Student: The target is small ribosomal subunit protein bS20 from Spirochaetota, and the binder is a nanobody. Every structure and every binding outcome we discuss is computed: these are a model's predictions, not measured values.
Target sequence: MAIHKSVLKRERQTDVARLRNRIIKSKVHTAKLRLEQAIISKDKEDSYARLSTFMSEVDKSVKRGIFQRNKGARLKSRATKKVKIAFNEMLVK
Starting nanobody: QVQLVESGGGLVQPGGSLRLSCAASGSFSKYSLVGWYRQAPGKQRELVAHIFNAVLISYADSVKGRFTISRDNAKNTVYLQMNSLKPEDTAVYYCNEKVYLGLTGPYTRPRSYHSWGQGTQVTVSS

Computed backbone of the complex, before any changes:
Amino acid sequence: MAIHKSVLKRERQTDVARLRNRIIKSKVHTAKLRLEQAIISKDKEDSYARLSTFMSEVDKSVKRGIFQRNKGARLKSRATKKVKIAFNEMLVK
Amino acid sequence: QVQLVESGGGLVQPGGSLRLSCAASGSFSKYSLVGWYRQAPGKQRELVAHIFNAVLISYADSVKGRFTISRDNAKNTVYLQMNSLKPEDTAVYYCNEKVYLGLTGPYTRPRSYHSWGQGTQVTVSS
């Protein structure tokens, strides 16, 4: 029973993509948790660092098709509002 | 790493206004913290205002209501509009970009670095 070489290559590429997508999704979850922890700790400096990281990880997830573009925008907007509220910051248009 | 050049400083009477500009040599980094610091003689450098991702703004308490930070992404420029200037606002004003580097592990704090301009003098005197 012979399997076509193009089928085997496609399976390997699919497996690599699946693992990469799981890693990216896990990084988004971790980045969200770290941001929430920084906010609870009232650490403004760490909160901005964690917000930057979270937004970058969300962008990666959208680029990979893990999140829809509108979901990514909503996640980033909500995280930004959390930081705004926590530290009495302002929003710009 | 972009280069930052401040301009718009000068001598002004109390109650006057100045507009500082910070021109970057290229685009600011995505999700960076861009802003203005100042340092008066014999004092430590202090935050005046910053803007994150062109969206979140923070001001030092001493400048709230008097100073306005804004950003023009098309010109790669950040501005500080300074109104109702006081002698205590006298300082060298520095533009800064704080760039966050990604995670290296799940529990590590994100690394960051600063890019600084050379500064522009603001003097408020009678």

Student: The first design carries one mutation, N53G, in CDR2. Would you estimate that it improves, impairs or maintains binding?

Tutor: It likely improves binding, so G53 is carried forward. N53 only grazes the target's M55, and glycine has no lasting contact at all, so the gain must come from elsewhere. Around it, the binder's H50 gains a hydrogen bond to target Y48, I51 settles against V92 and V55 against T80, while L33 and L56 let go of Y48 and F52 lets go of M55. Perhaps the small, flexible glycine lets the loop settle differently, but that is an inference.

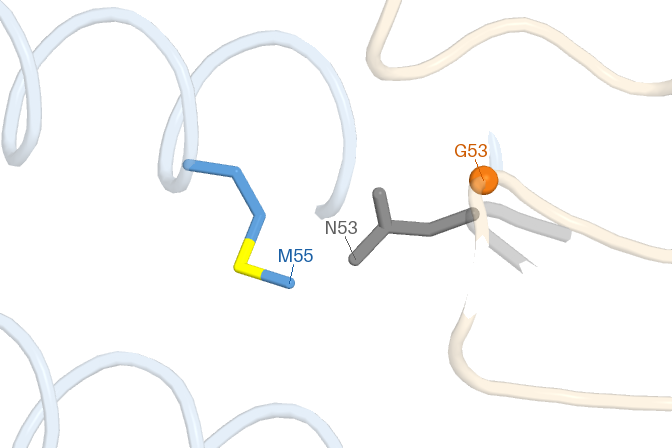
N53G in close-up, with the old side chain in gray, the new one in orange and the target's M55 in blue. In every panel, a dashed line is a polar contact in that particular model; the text goes by what most predictions agree on, which may be fewer bonds.

Student: Next come two mutations together: A54D in CDR2 and T104G in CDR3. Which direction does the predicted affinity move?

Tutor: Upward, and this becomes the best design so far. Residue 54 sits at the edge of target V92 both before and after. T104 lies against the target's K27, T30 and E57, whereas G104 merely skirts R34 and R50. Nearby, L103 gains contact with K27 and A31, and the backbone of G102 hydrogen-bonds to T53, though H50 loses its bond to Y48. Removing the T104 side chain may give L103 more room, but the two mutations came together, so neither can claim the credit.

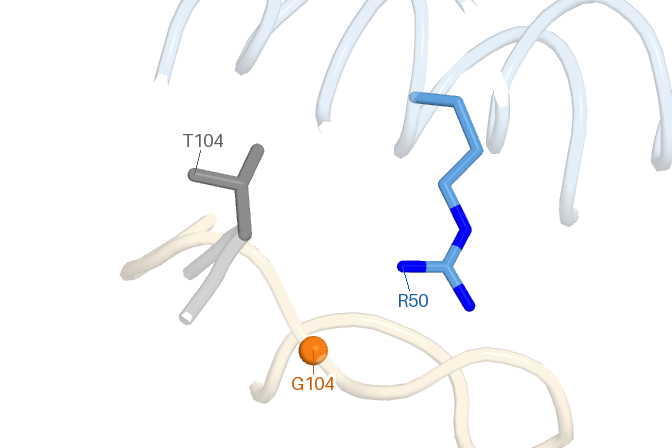
T104G, with the old binder laid onto the new pose and the target's R50 drawn.

Student: Now F52R and Y59R, both in CDR2. Is this design predicted to be worse than the best so far?

Tutor: Yes, much worse, so both mutations are dropped. F52 nestles against target Y48, L51 and S52. R52 still touches Y48 and hydrogen-bonds to S52, but L51 is lost. Y59 covers M90, and R59 holds nothing steadily. The whole pose shifts, and V55 loses its backbone bond with V92. A likely reason is that two flat aromatic rings give way to charged, flexible chains, although the pair can't be separated.

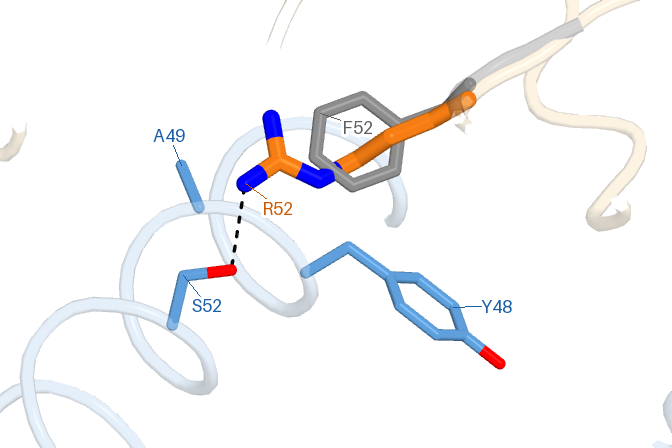
F52R, with the old binder laid onto the new pose and the target's Y48, A49 and S52 drawn.

Student: What about K30R in CDR1 with V55W in CDR2? Is that the better binder here?

Tutor: No, it is predicted comparable, and the best design so far stays in place. R30 keeps the positive charge, so it holds the salt bridge with target D59 and remains close to the like-charged K76. W55 reaches M55 and K76 as well as T80, and keeps the backbone bond with V92. Against that, G102 loses its backbone bond to T53 and L103 its contact there. Those losses may offset the wider reach of tryptophan.

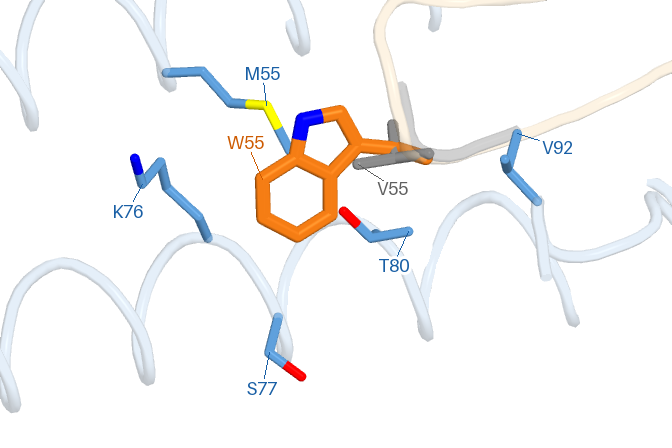
V55W in close-up, with the target's M55, K76, S77, T80 and V92 drawn.

Student: Then L56P in CDR2 and Y100F in CDR3. What happens to binding?

Tutor: It likely goes down, so neither is kept. L56 is a greasy contact for target Y48, T80, V83 and K84, while P56 only brushes E89. F100 still lies against A49 and S52 but no longer meets Y48. The smaller, stiffer proline probably can't fill leucine's place, though this design doesn't isolate it from Y100F.

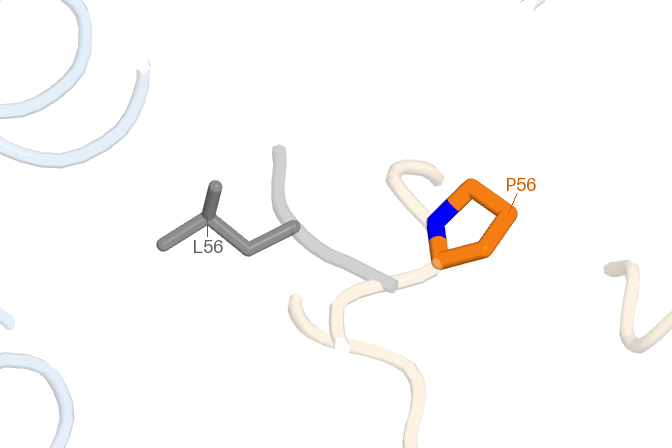
L56P, with the old binder laid onto the new pose; no target residue is close enough to be drawn.

Student: Y31I in CDR1 and V55I in CDR2 are next. Improve, impair or maintain?

Tutor: They likely impair binding, and the best design so far is unchanged. Y31 touches S52, M55, S56 and D59 on the target and hydrogen-bonds to D59 and K76. I31 keeps the backbone bond to S52 and the contacts with M55 and S56, but its side chain has no polar group to bond with D59 or K76. K30 also loses its salt bridge with D59. I55 holds on to T80 and adds M55, so the visible losses gather around position 31, although the two mutations were tested together.

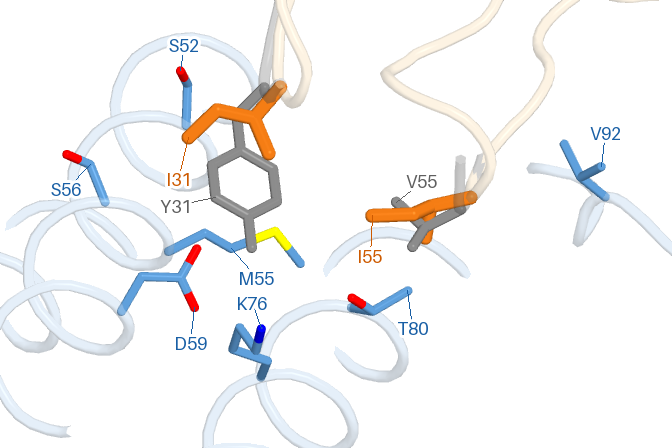
Y31I and V55I in close-up, with the target's S52, M55, S56, D59, K76, T80 and V92 drawn.

Student: Here is a group of four: D54K, L56A and S58T in CDR2, and L103Y in CDR3. Which way does the affinity move?

Tutor: Downward, by a large predicted margin, so all four are set aside. A56 keeps only K84 of leucine's four target contacts. T58 still bonds to E89 but swaps K44 for Y48. K54 touches nothing steadily. Y103 leaves K27, A31 and T53 for D46, A49 and R50, and the pose shifts. The shrunken greasy contact at 56 is a plausible contributor, but no single mutation can be blamed.

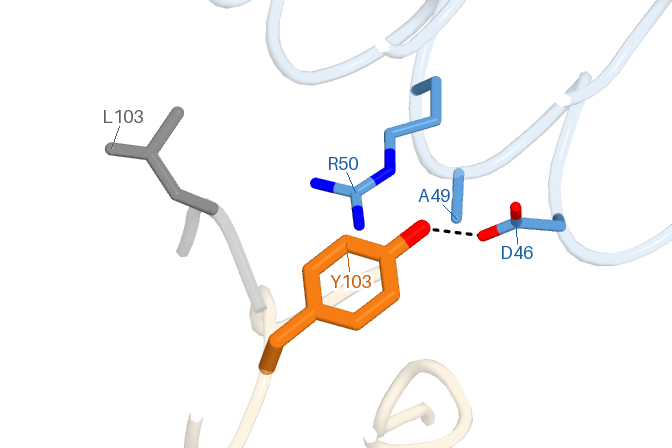
L103Y, with the old binder laid onto the new pose and the target's D46, A49 and R50 drawn.

Student: In CDR3, Y100F appears again, this time with R109P. Is this design worse than the best so far?

Tutor: No, it is predicted to be equivalent, so the best design so far stands. F100 rests on the same target residues as Y100: Y48, A49 and S52. P109 has no charge, so the salt bridges from R109 to D43 and D46 disappear. Meanwhile P106 gains contact with K27, T30 and A31, which may compensate.

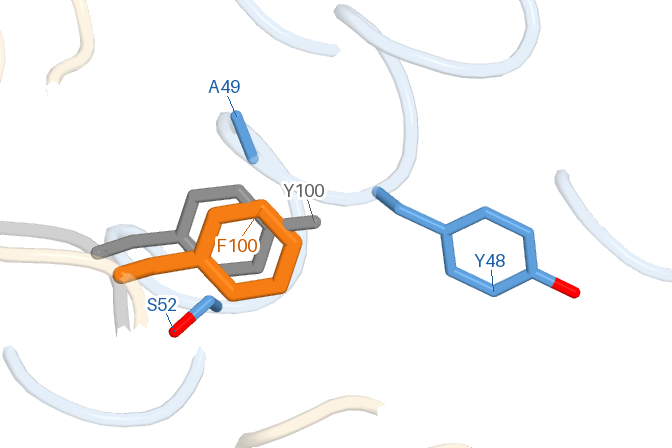
Y100F in close-up, with the target's Y48, A49 and S52 drawn.

Student: The next design has G53N, D54A and V55I in CDR2, plus G104T in CDR3. Is it the better binder?

Tutor: No, it is predicted worse, and G53, D54, V55 and G104 all remain. Three of these mutations restore starting residues. N53 again grazes M55, A54 sits by V92 much as D54 does, and T104 finds no steady partner. I55 keeps its backbone bond with V92 but loses T80. L103 also comes away from K27, and the backbone of G102 from T53. These small losses fit the drop, but the contacts don't say which mutation matters most.

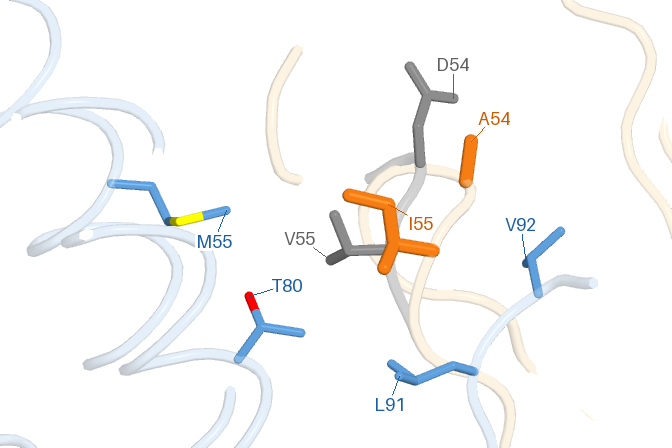
V55I and D54A in close-up, with the target's M55, T80, L91 and V92 drawn.

Student: Consider Y31D in CDR1, S58E in CDR2, and G105A and R109K in CDR3. What happens to binding?

Tutor: It likely goes down sharply, so none is carried forward. The model can't place this design reliably, so its new contacts can't be read. In the best design so far, Y31 bonds to target D59 and K76, S58 to K44 and E89, the backbone of G105 to R50, and R109 to D43 and D46. New acids at 31 and 58 would probably be repelled by D59 and E89, but that can't be separated from the other changes.

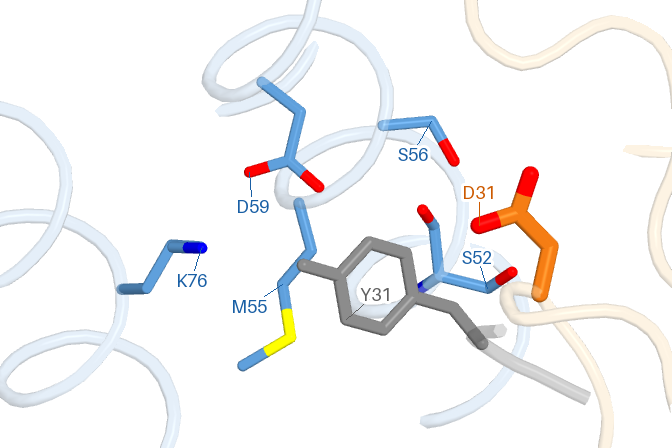
Y31D, with the variant laid onto the earlier design's pose and the target's S52, M55, S56, D59 and K76 drawn.

Student: Y100F comes back in CDR3, now beside L103V. What would you estimate?

Tutor: It likely maintains binding, so the best design so far holds. F100 keeps Y48, A49 and S52. V103 gives up target K27 and A31 but still touches T53, and its backbone still bonds to R50. Valine is shorter than leucine yet still greasy, which may be why the change is tolerated.

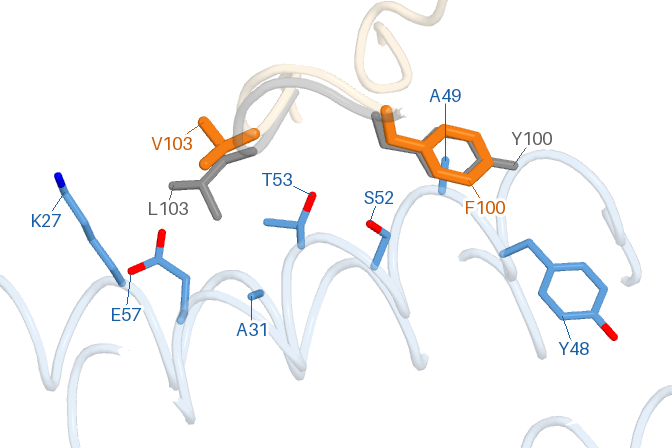
L103V and Y100F in close-up, with the target's K27, A31, Y48, A49, S52, T53 and E57 drawn.

Student: Now a single mutation in CDR1, Y31G. Which direction does the affinity move?

Tutor: Downward, and by a lot in the prediction, so Y31 stays. G31 keeps the backbone bond to target S52, but every contact made by the tyrosine side chain goes: the packing against S52, M55, S56 and D59, and the bonds to D59 and K76. Because this mutation stands alone, the loss can be tied to position 31: the backbone bond doesn't seem to be enough without a side chain.

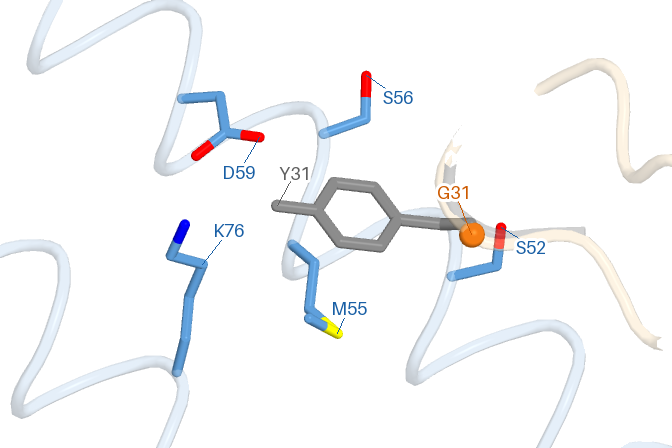
Y31G in close-up, with the target's S52, M55, S56, D59 and K76 drawn.

Student: Another four: F52S, I57P and S58K in CDR2, and Y100D in CDR3. Is this one worse?

Tutor: Yes, far worse by prediction, and all four are dropped. Again there is no trustworthy placement to read. What is at stake is F52 against target Y48, L51 and S52, Y100 against Y48, A49 and S52, the bonds from S58 to K44 and E89, and I57's contact with V92 and backbone bond with M90. Small or charged side chains probably can't replace the two aromatic rings, but the group doesn't show which loss counts most.

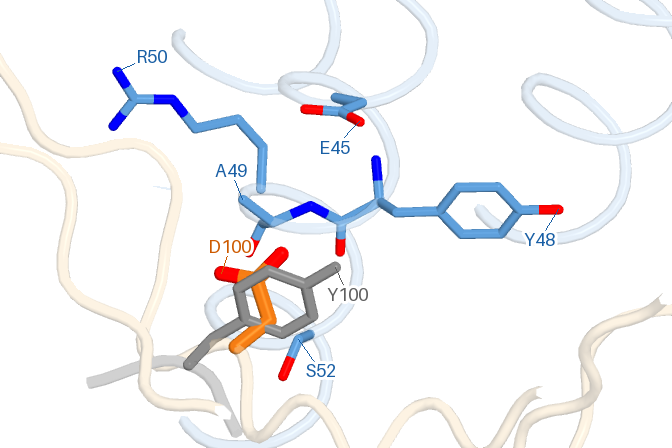
Y100D, with the variant laid onto the earlier design's pose and the target's E45, Y48, A49, R50 and S52 drawn.

Student: Next are Y31W in CDR1, F52Y and I57K in CDR2, and G102I in CDR3. Is this the better binder?

Tutor: Yes, predicted better, and it becomes the best design so far. W31 still covers target S52, M55 and D59, now lies against K76 too, and keeps a bond to D59. Y52 stays on Y48 and L51 and now hydrogen-bonds to S52. K57 keeps the backbone bond with M90 and lies along M90 and V92. I102 trades a backbone bond to T53 for greasy contact with S52 and T53. Larger or more versatile side chains may explain the gain, but the four came together and can't be credited separately.

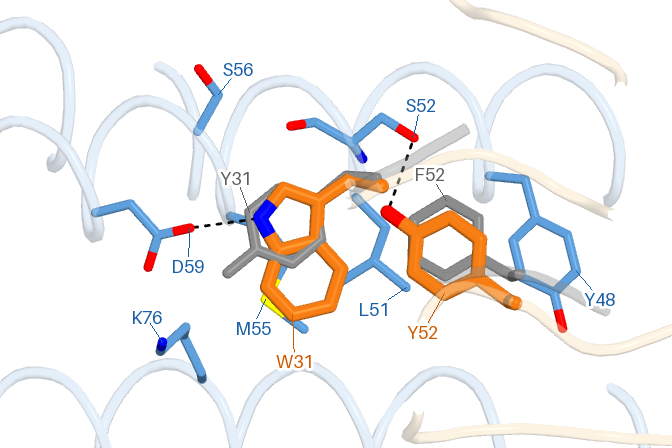
Y31W and F52Y in close-up, with the target's Y48, L51, S52, M55, S56, D59 and K76 drawn.

Student: Starting from that design, take Y52A in CDR2 alone. What happens to binding?

Tutor: It likely falls a long way, so Y52 remains. Tyrosine sits on target Y48 and L51 and bonds to S52; alanine just grazes S52, and the binder adopts a different pose. Alanine has neither the ring nor the hydroxyl, and with no other mutation present, the predicted loss traces to position 52.

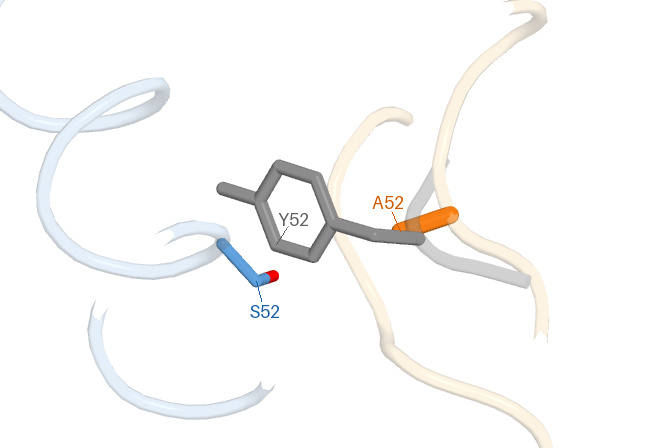
Y52A, with the old binder laid onto the new pose and the target's S52 drawn.

Student: And K30H in CDR1, L56E in CDR2, with Y100W and P106R in CDR3?

Tutor: This design likely impairs binding severely, so the best design so far is kept. The model finds no dependable placement. K30 had its salt bridge with target D59, L56 its greasy contact with Y48, T80, V83 and K84, Y100 its place on Y48, A49 and S52, and P106 its contacts with K27, T30, A31 and T53. Putting a charge where greasy L56 sat against the target is a plausible problem, but the mutations can't be told apart.

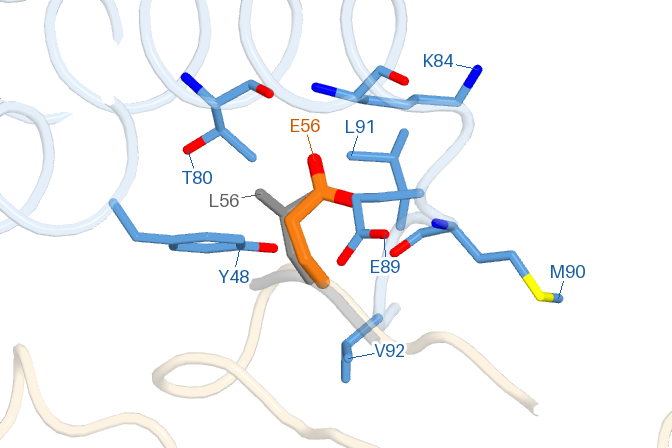
L56E, with the variant laid onto the earlier design's pose and the target's Y48, T80, K84, E89, M90, L91 and V92 drawn.

Student: So which design is the best overall?

Tutor: The one carrying N53G, A54D, T104G, Y31W, F52Y, I57K and G102I, which is predicted to bind far better than the starting nanobody.
Final design: QVQLVESGGGLVQPGGSLRLSCAASGSFSKWSLVGWYRQAPGKQRELVAHIYGDVLKSYADSVKGRFTISRDNAKNTVYLQMNSLKPEDTAVYYCNEKVYLILGGPYTRPRSYHSWGQGTQVTVSS

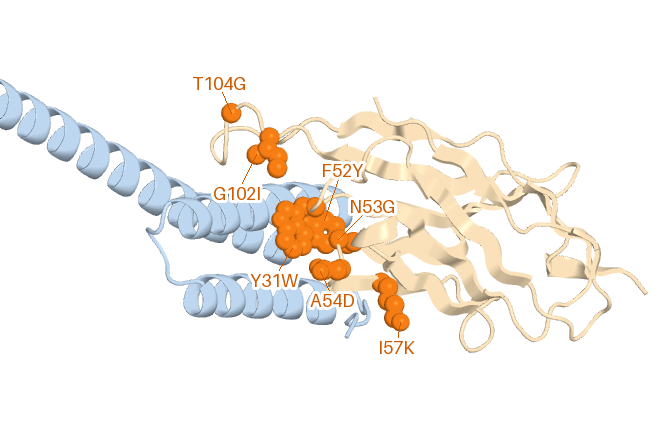
The whole final complex, with the target in pale blue, the binder in pale orange and the side chains that differ from the start as orange spheres.

Student: What does this target want from a binder?

Tutor: The predictions favor aromatic side chains at 31 and 52, set against the target's helices around Y48, S52, M55 and D59. Tryptophan or tyrosine suits 31, ideally still able to hydrogen-bond to D59; glycine there is costly by itself. Tyrosine or phenylalanine suits 52, and alanine is costly by itself. Position 100 also seems to want a ring, and phenylalanine does about as well as tyrosine in two of its three pairings. At 56, keep leucine's greasy bulk beside Y48, T80 and V83: proline, alanine and glutamate all appear in weaker designs, though always in company. A positive charge at 30 suits D59, and K98 pairs with E45 in both the starting and final designs, while R109's charge looks dispensable, at least alongside Y100F. Small glycine works at 53, and 103 tolerates valine. Avoid acids near D59 and E89, and be wary of proline at 57, where the backbone bonds with M90; both warnings rest on grouped mutations, so hold them loosely.